The target was a plasmid stabilization system protein from Flavobacterium.

Target sequence: MRAKVKFALHVKQDIKQATTWYNQAQKGLGTRFFKNIKEEINFIANQPECFQIRYETIHVAVIKIFPYTIHYQFLKSENTIIILGVFHTSIHPEKWTKRL

Starting antibody Fv, numbered sequentially along each chain: VH: QVQLVQSGAEVKKPGSSVKVSCKASGGTISTNDINWVRQAPGQGLEWMGGIDVLLRRINYAQKFQGRVTITADKSTSTAYMELSSLRSEDTAVYYCARADLVASNLGYYFGVWGQGTTVTVSS VL: QSVLTQPPSASGTPGQRVTISCSGSSSMIGKLGFNWYQQLPGTAPKLLIYDNNKRASGVPDRFSGSKSGTSASLAISGLQSEDEADYYCAAEDVSTESYVFGGGIKLTVL

The two are predicted to dock like this:
Amino acid sequence: MRAKVKFALHVKQDIKQATTWYNQAQKGLGTRFFKNIKEEINFIANQPECFQIRYETIHVAVIKIFPYTIHYQFLKSENTIIILGVFHTSIHPEKWTKRL
Amino acid sequence: QVQLVQSGAEVKKPGSSVKVSCKASGGTISTNDINWVRQAPGQGLEWMGGIDVLLRRINYAQKFQGRVTITADKSTSTAYMELSSLRSEDTAVYYCARADLVASNLGYYFGVWGQGTTVTVSS
Amino acid sequence: QSVLTQPPSASGTPGQRVTISCSGSSSMIGKLGFNWYQQLPGTAPKLLIYDNNKRASGVPDRFSGSKSGTSASLAISGLQSEDEADYYCAAEDVSTESYVFGGGIKLTVL
């Protein structure tokens, strides 16, 4: 059964900022980035437990084409995923915890 | 299927407050984003704010910041919107609506609406 | 000032195709999709179209939506008298984490 999707504070703004940055770098690249993020979130919603828990209770999904990861929590009793962060792979882990 | 049932019409004096309830049935309020939208007579729809009970997050439209308070009670599956310092221009129908997410686009839409609550502010 | 602008009214005759427009004032509006709501006289709004072009459950296929940049369109083919209503476009404004409705358009069926 597909999980409901929720977003933590600022996550949608972060996705928009990255999308804008990629489009400024190359026309259409941000559109591809956004499409890949949407596809991965949809996959996570259908298969919430397929990615390993990497720290605390948080799963991390890798975006194959872009150097980004999706950090999420799965609340099994609510059948809900919470997207906690979409971070560039070069960001130090200490910045993850500040956002979480 | 989730249904939203709102409290009855209210007549209020300027300077007072009104608290409108929105009871969810057919689901739990803890997984729903309940939003409030008002419509003055002959006017369009105006988003006021919303609450996500699971995330304990409340967003208010800037226009209403400081006057509106949105809360929820999980035990009764009921969300509330309280508007203070009422003026005649607050005369409107107040709707609650459930926000749902389109995973393919990450956007919210309002698929379930309450029947509306008429609030009349007159001196 | 509205971030989403709609003409105040439109009209058509039964069987006609009408197109209702919605113009965004910001390059960031509509990035997460446009939605359309129908409001029949004296009733609560009802979801008609979501995510630009997807029909809500029970909505006839004569209703269709589209997006072009920061603008959205609702088309109604085979216009019927029961289509007389107010129509609102809406979109999320990600920069302010808010939800925005257009001003609405009154459709009259002659």

All structures and effects of edits described here were predicted by computation, and none was measured.

The first trial combined heavy Ser104→Glu / light Met28→Asp. All told, this variant was predicted to bind more strongly, and it became the baseline, the design on which further edits were made. In CDR-L1, light Met28 had rested against target Lys16, and aspartate turned that contact into a salt bridge. Heavy position 104, in CDR-H3, only grazed target Lys38 with either side chain. The new charge pair offered the likelier explanation, although the trial did not separate the two edits.

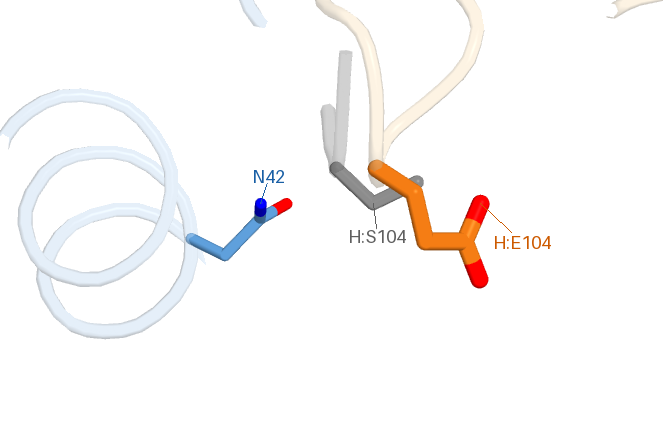
Heavy Ser104→Glu is shown with target Asn42, with the old side chain in gray, the new one in orange and the target in blue. Only one of the repeated predictions is pictured each time, with dashes for its possible hydrogen bonds; only those that persist from model to model count as bonds in the text.

Once heavy Leu54→Glu / Leu55→Ile was introduced, the modelled interaction weakened sharply, and the baseline was kept. In CDR-H2, heavy Leu54 had lain against target Lys6, Leu75, Glu78 and Thr80, while heavy Leu55 met target Ile82. The variant could not be placed reliably, so its contacts were unknown. A glutamate beside target Glu78 may have been repelled, or isoleucine, which branches closer to the backbone than leucine, may have fitted poorly.

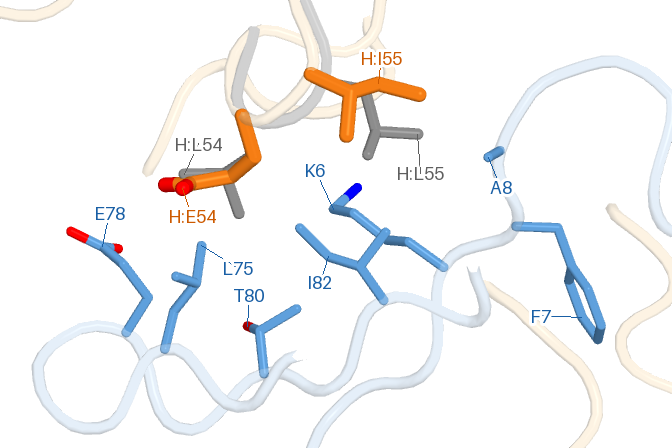
Heavy Leu54→Glu / Leu55→Ile is overlaid on the baseline pose among target Lys6, Leu75, Glu78, Thr80 and Ile82.

Heavy Ala103→Ile was next compared with the baseline, and the predicted advantage went to the baseline. This CDR-H3 alanine had only brushed target Arg2 and Asn42, whereas isoleucine pressed against both. Elsewhere, light Glu97 lost a hydrogen bond to target His10. The larger side chain may have shifted how the antibody sat, so that closer contact at one spot came with a poorer fit overall.

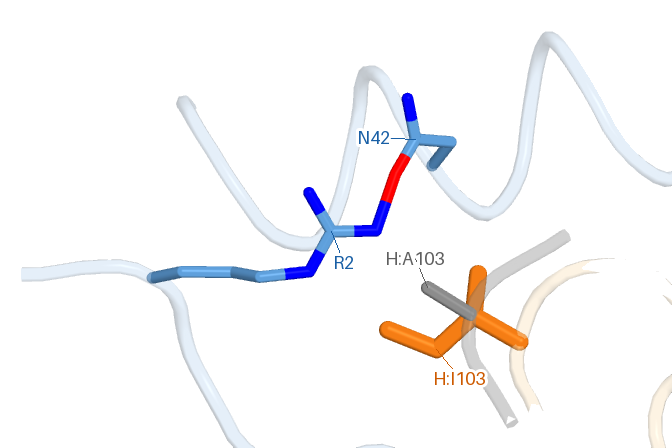
Heavy Ala103→Ile is shown beside target Arg2 and Asn42.

Consider next heavy Glu104→Arg. It hurt predicted binding badly and was dropped. The glutamate had made only glancing contact with target Lys38, and the arginine variant had no dependable placement. Since both serine and glutamate had been accommodated here, a reasonable inference was that a long, positive side chain was unwelcome near that lysine. Charges can act on each other even where side chains hardly meet.

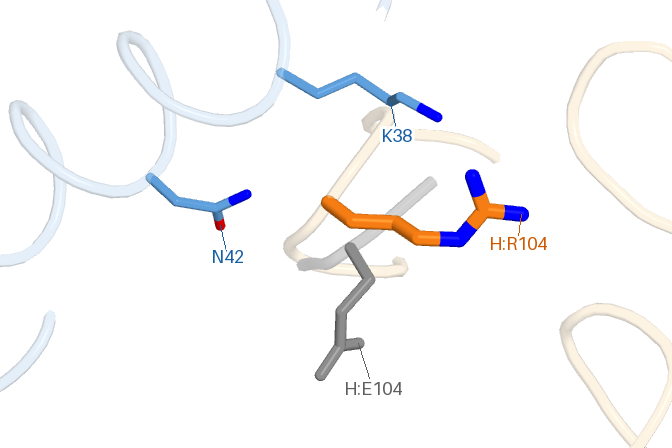
Heavy Glu104→Arg is overlaid on the baseline pose near target Lys38 and Asn42.

Heavy Arg57→Gln / Tyr108→Ser seemed to diminish predicted affinity greatly, so neither edit was retained. Heavy Arg57 in CDR-H2 had leaned on target Leu9, and heavy Tyr108 in CDR-H3 had lightly touched target Lys6, Phe7 and Lys12. The variant's position on the target was uncertain. Shortening the arginine could have removed useful packing, and losing the aromatic ring could have left CDR-H3 less well supported, but the two effects could not be told apart.

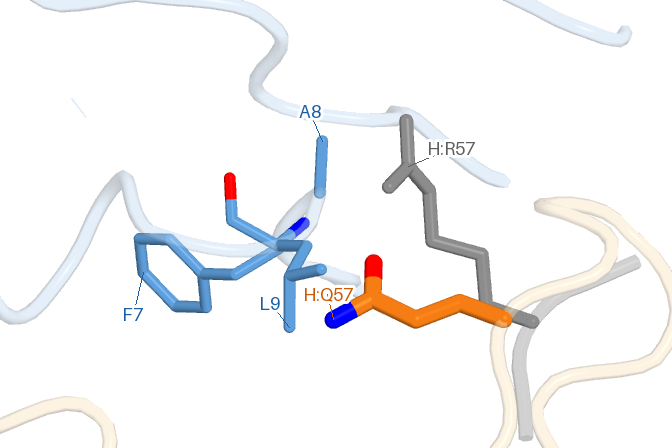
Heavy Arg57→Gln is superimposed on the baseline pose with target Phe7, Ala8 and Leu9.

Under heavy Asp52→Pro / Arg57→Lys, the computed interface became far weaker, and the baseline stood. Heavy Asp52 in CDR-H2 had both packed against target Lys6 and formed a salt bridge with it, while heavy Arg57 touched target Leu9. No trustworthy complex emerged for the variant. Proline cannot make that salt bridge and also restricts the backbone, which made it a plausible cause. The lysine kept arginine's charge but changed its shape, and may have contributed too.

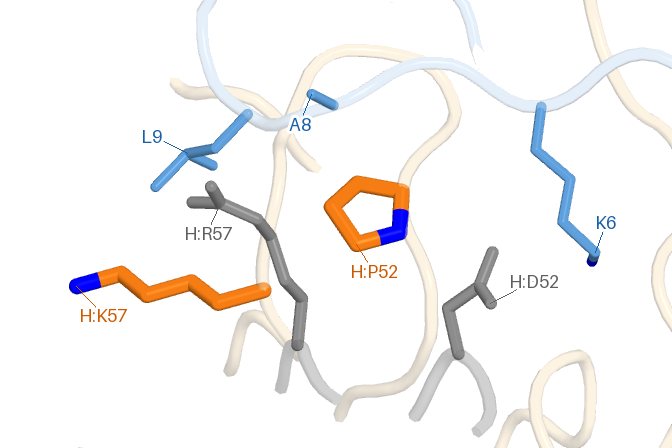
Heavy Asp52→Pro / Arg57→Lys is overlaid on the baseline pose with target Lys6, Ala8 and Leu9.

The next edit was heavy Ile29→Pro, in CDR-H1. Overall, the variant was expected to bind far more weakly, and it was set aside. The isoleucine had no consistent contact with the target, and the variant had no clear binding position, so contacts did not explain the result. Proline may have distorted the loop that held heavy Ser30 and Thr31 against the target.

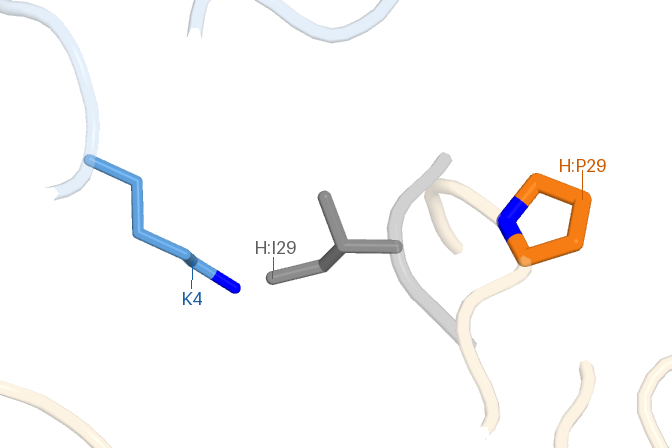
Heavy Ile29→Pro is drawn on the baseline pose with target Lys4.

Once light Glu97→Lys was in place, the predicted interaction fell off steeply, and the glutamate was kept. From CDR-L3, it had hydrogen-bonded to both the backbone and the side chain of target His10 and had nestled against target Leu9 and Gln13. The lysine variant could not be positioned with confidence. Lysine reverses the charge and donates hydrogen bonds where glutamate accepts them, so it probably could not serve the same partners.

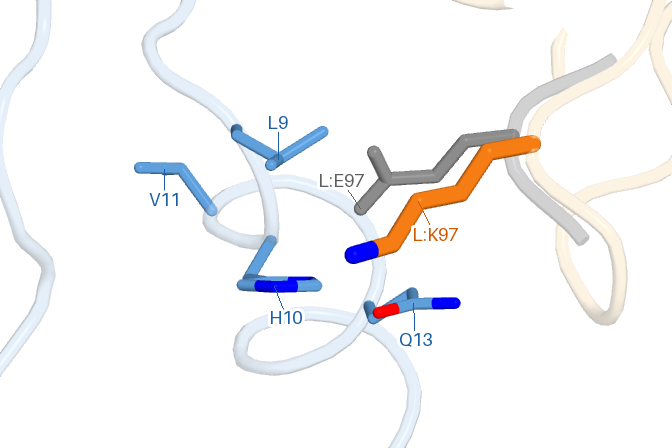
Light Glu97→Lys is overlaid on the baseline pose beside target Leu9, His10, Val11 and Gln13.

Heavy Asp33→Ser against the baseline came out roughly as a tie in predicted binding, and the edit was not carried forward. Either residue at this CDR-H1 position only skimmed target Lys6, suggesting that the charge contributed little there. Light Glu97 again lost a hydrogen bond to target His10, this time at no evident cost. That loss alone was therefore unlikely to explain the earlier result for heavy Ala103→Ile.

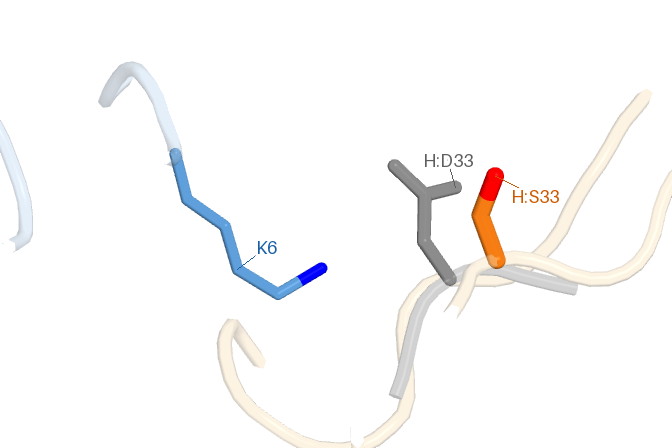
Heavy Asp33→Ser is shown next to target Lys6.

Now take light Leu32→Phe, in CDR-L1. It helped predicted binding greatly and entered the baseline. Leucine had packed against target Lys12, and phenylalanine kept that contact while also reaching target Phe34. The neighboring light Lys31 came to rest on the same target phenylalanine. The broad, flat ring apparently spanned the space between the hydrocarbon part of a lysine and an exposed aromatic group. Because this edit was made alone, the gain could be assigned to it.

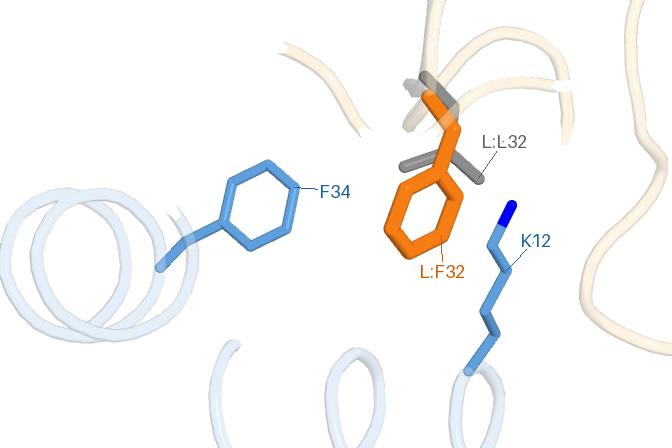
Light Leu32→Phe is shown with target Lys12 and Phe34.

Heavy Asp52→Tyr / light Phe32→Trp appeared to cut modelled affinity severely, leaving the baseline unchanged. The variant gave no reliable picture of the interface. Tyrosine removed the charge that had paired with target Lys6, and tryptophan may have been too large for the site by target Lys12 and Phe34. Either could have been responsible, so the trial did not rule out tryptophan by itself.

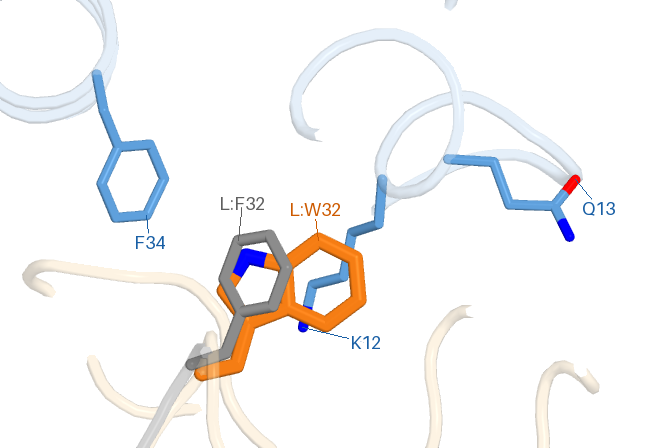
Light Phe32→Trp is superimposed on the baseline pose with target Lys12, Gln13 and Phe34.

With light Phe32→Leu / Glu97→Ser, the predicted interface became much weaker, and both edits were discarded. The new contacts could not be established. Returning to leucine undid the large gain associated with reaching target Phe34. Serine, shorter than glutamate and uncharged, may also have failed to reach target His10 and Gln13, but the reversion obscured any cost of its own.

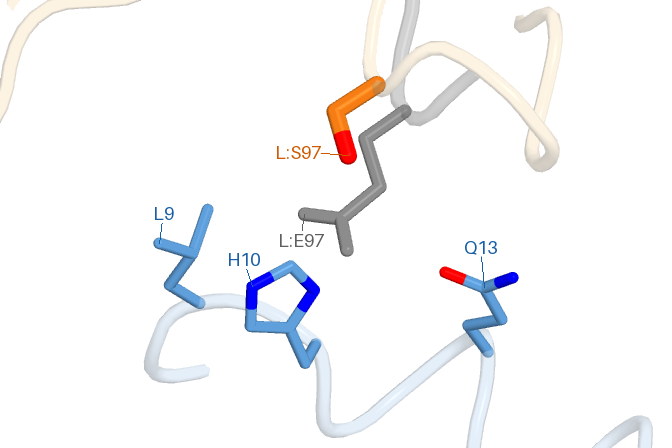
Light Glu97→Ser is shown near target Leu9, His10 and Gln13.

Heavy Ala103→Ile was then tried on the baseline that now carried light Phe32. In sum, this variant was computed to bind far more weakly, and alanine stayed. Here the alanine's backbone had formed a hydrogen bond with target Asn42. Isoleucine packed against target Val5, Ile41 and Asn42 but lacked that bond. In both backgrounds, added bulk brought more contact and a poorer prediction, suggesting that the loop sat best with a small residue here.

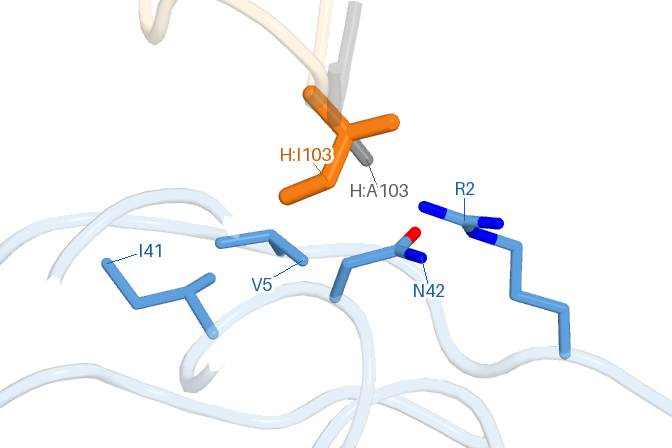
Heavy Ala103→Ile is shown among target Arg2, Val5, Ile41 and Asn42.

After heavy Leu54→Asn / light Lys31→Tyr was introduced, the modelled interaction persisted at about the same strength, and the baseline was retained. Heavy Leu54 had touched target Lys6, Leu75 and Thr80. Asparagine stayed against target Leu75 and hydrogen-bonded to target Lys6 and Glu78, so a neutral polar residue could evidently be accommodated. Light position 31 exchanged its contact with target Phe34 for one with target Lys16, and heavy Ala103 lost its backbone bond to target Asn42. Both edits may have been neutral, or their effects may have cancelled.

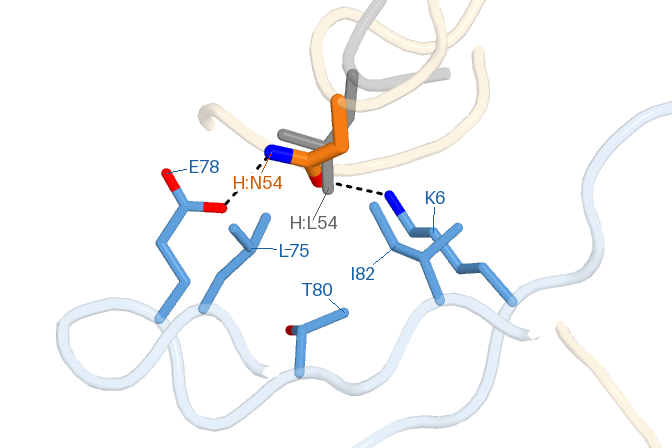
Heavy Leu54→Asn is shown with target Lys6, Leu75, Glu78, Thr80 and Ile82.

When heavy Leu55→Asp / light Glu97→Leu was weighed against the baseline, predicted binding favored the baseline by a wide margin. The variant's placement was too uncertain to interpret. Aspartate put a charge where leucine had covered target Ile82 and part of Lys6, while the new light-chain leucine could not reproduce glutamate's hydrogen bonds to target His10. Either mismatch could have accounted for the decline.

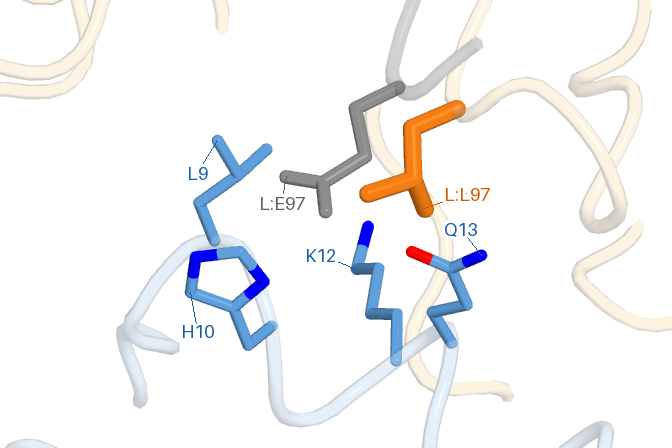
Light Glu97→Leu is shown beside target Leu9, His10, Lys12 and Gln13.

Turn to light Lys31→Phe. It improved predicted binding and joined the baseline. Lysine had rested on target Phe34, whereas phenylalanine lay against target Lys16 and Thr19 as well. Light Ser27 gained a hydrogen bond to target Lys16, and light Glu97 lost its bond to the side chain of target His10 while keeping the one to the backbone. Wider packing probably helped, perhaps along with removing a positive charge near target Lys16. Tyrosine at this position had not kept the contact with target Phe34, though its accompanying edit prevented a clean comparison.

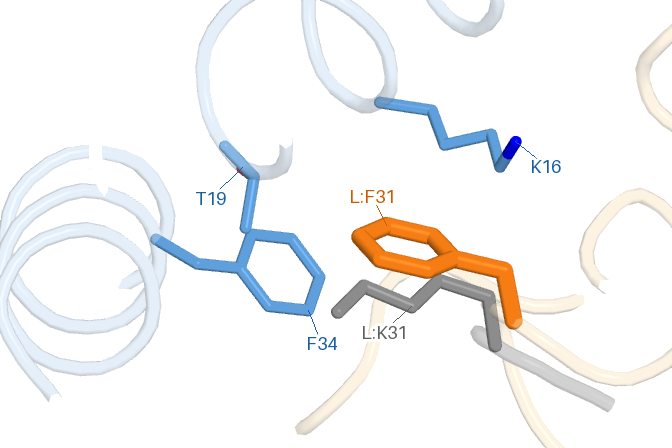
Light Lys31→Phe is shown with target Lys16, Thr19 and Phe34.

The best design overall carried heavy Ser104→Glu / light Met28→Asp / light Lys31→Phe / light Leu32→Phe. It was predicted to bind far better than the start, with a confidently modelled interface.

Final sequence: VH: QVQLVQSGAEVKKPGSSVKVSCKASGGTISTNDINWVRQAPGQGLEWMGGIDVLLRRINYAQKFQGRVTITADKSTSTAYMELSSLRSEDTAVYYCARADLVAENLGYYFGVWGQGTTVTVSS VL: QSVLTQPPSASGTPGQRVTISCSGSSSDIGFFGFNWYQQLPGTAPKLLIYDNNKRASGVPDRFSGSKSGTSASLAISGLQSEDEADYYCAAEDVSTESYVFGGGIKLTVL

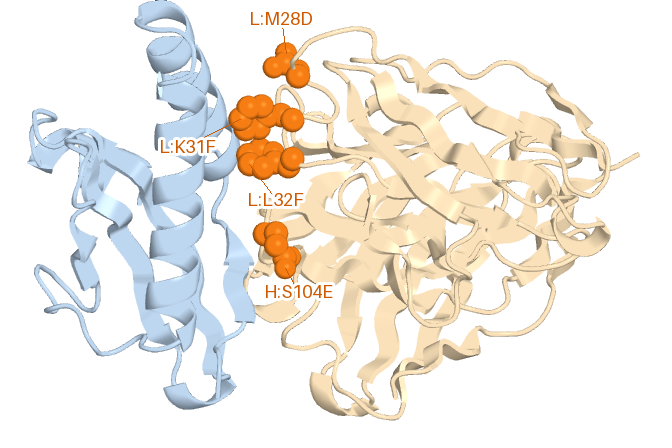
The whole final complex is shown with the target in pale blue, the binder in pale orange and the side chains that differ from the start as orange spheres.

Taken together, the predictions favored a binder that met this target's lysines with acidic side chains: heavy Asp52 for target Lys6, light Glu92 for Lys12 and light Asp28 for Lys16. The clearest individual gains came from phenylalanines at light positions 31 and 32, around target Phe34. The favored design also had leucines at heavy 54 and 55 against target Leu75 and Ile82, although asparagine appeared acceptable at 54. Heavy Leu101 and Leu106, never varied, covered the patch around target Phe7. Hydrogen bonds tied heavy Ser30 and Thr31 to the target's strands, and light Glu97 to the backbone of target His10.

The predictions disfavored positive charge at heavy 104 or light 97, a bulky isoleucine at heavy 103 and proline at heavy 29. With less certainty, because those edits came in pairs, they also argued against replacing heavy Asp52, Arg57 or Tyr108 and against placing acidic side chains at heavy 54 or 55.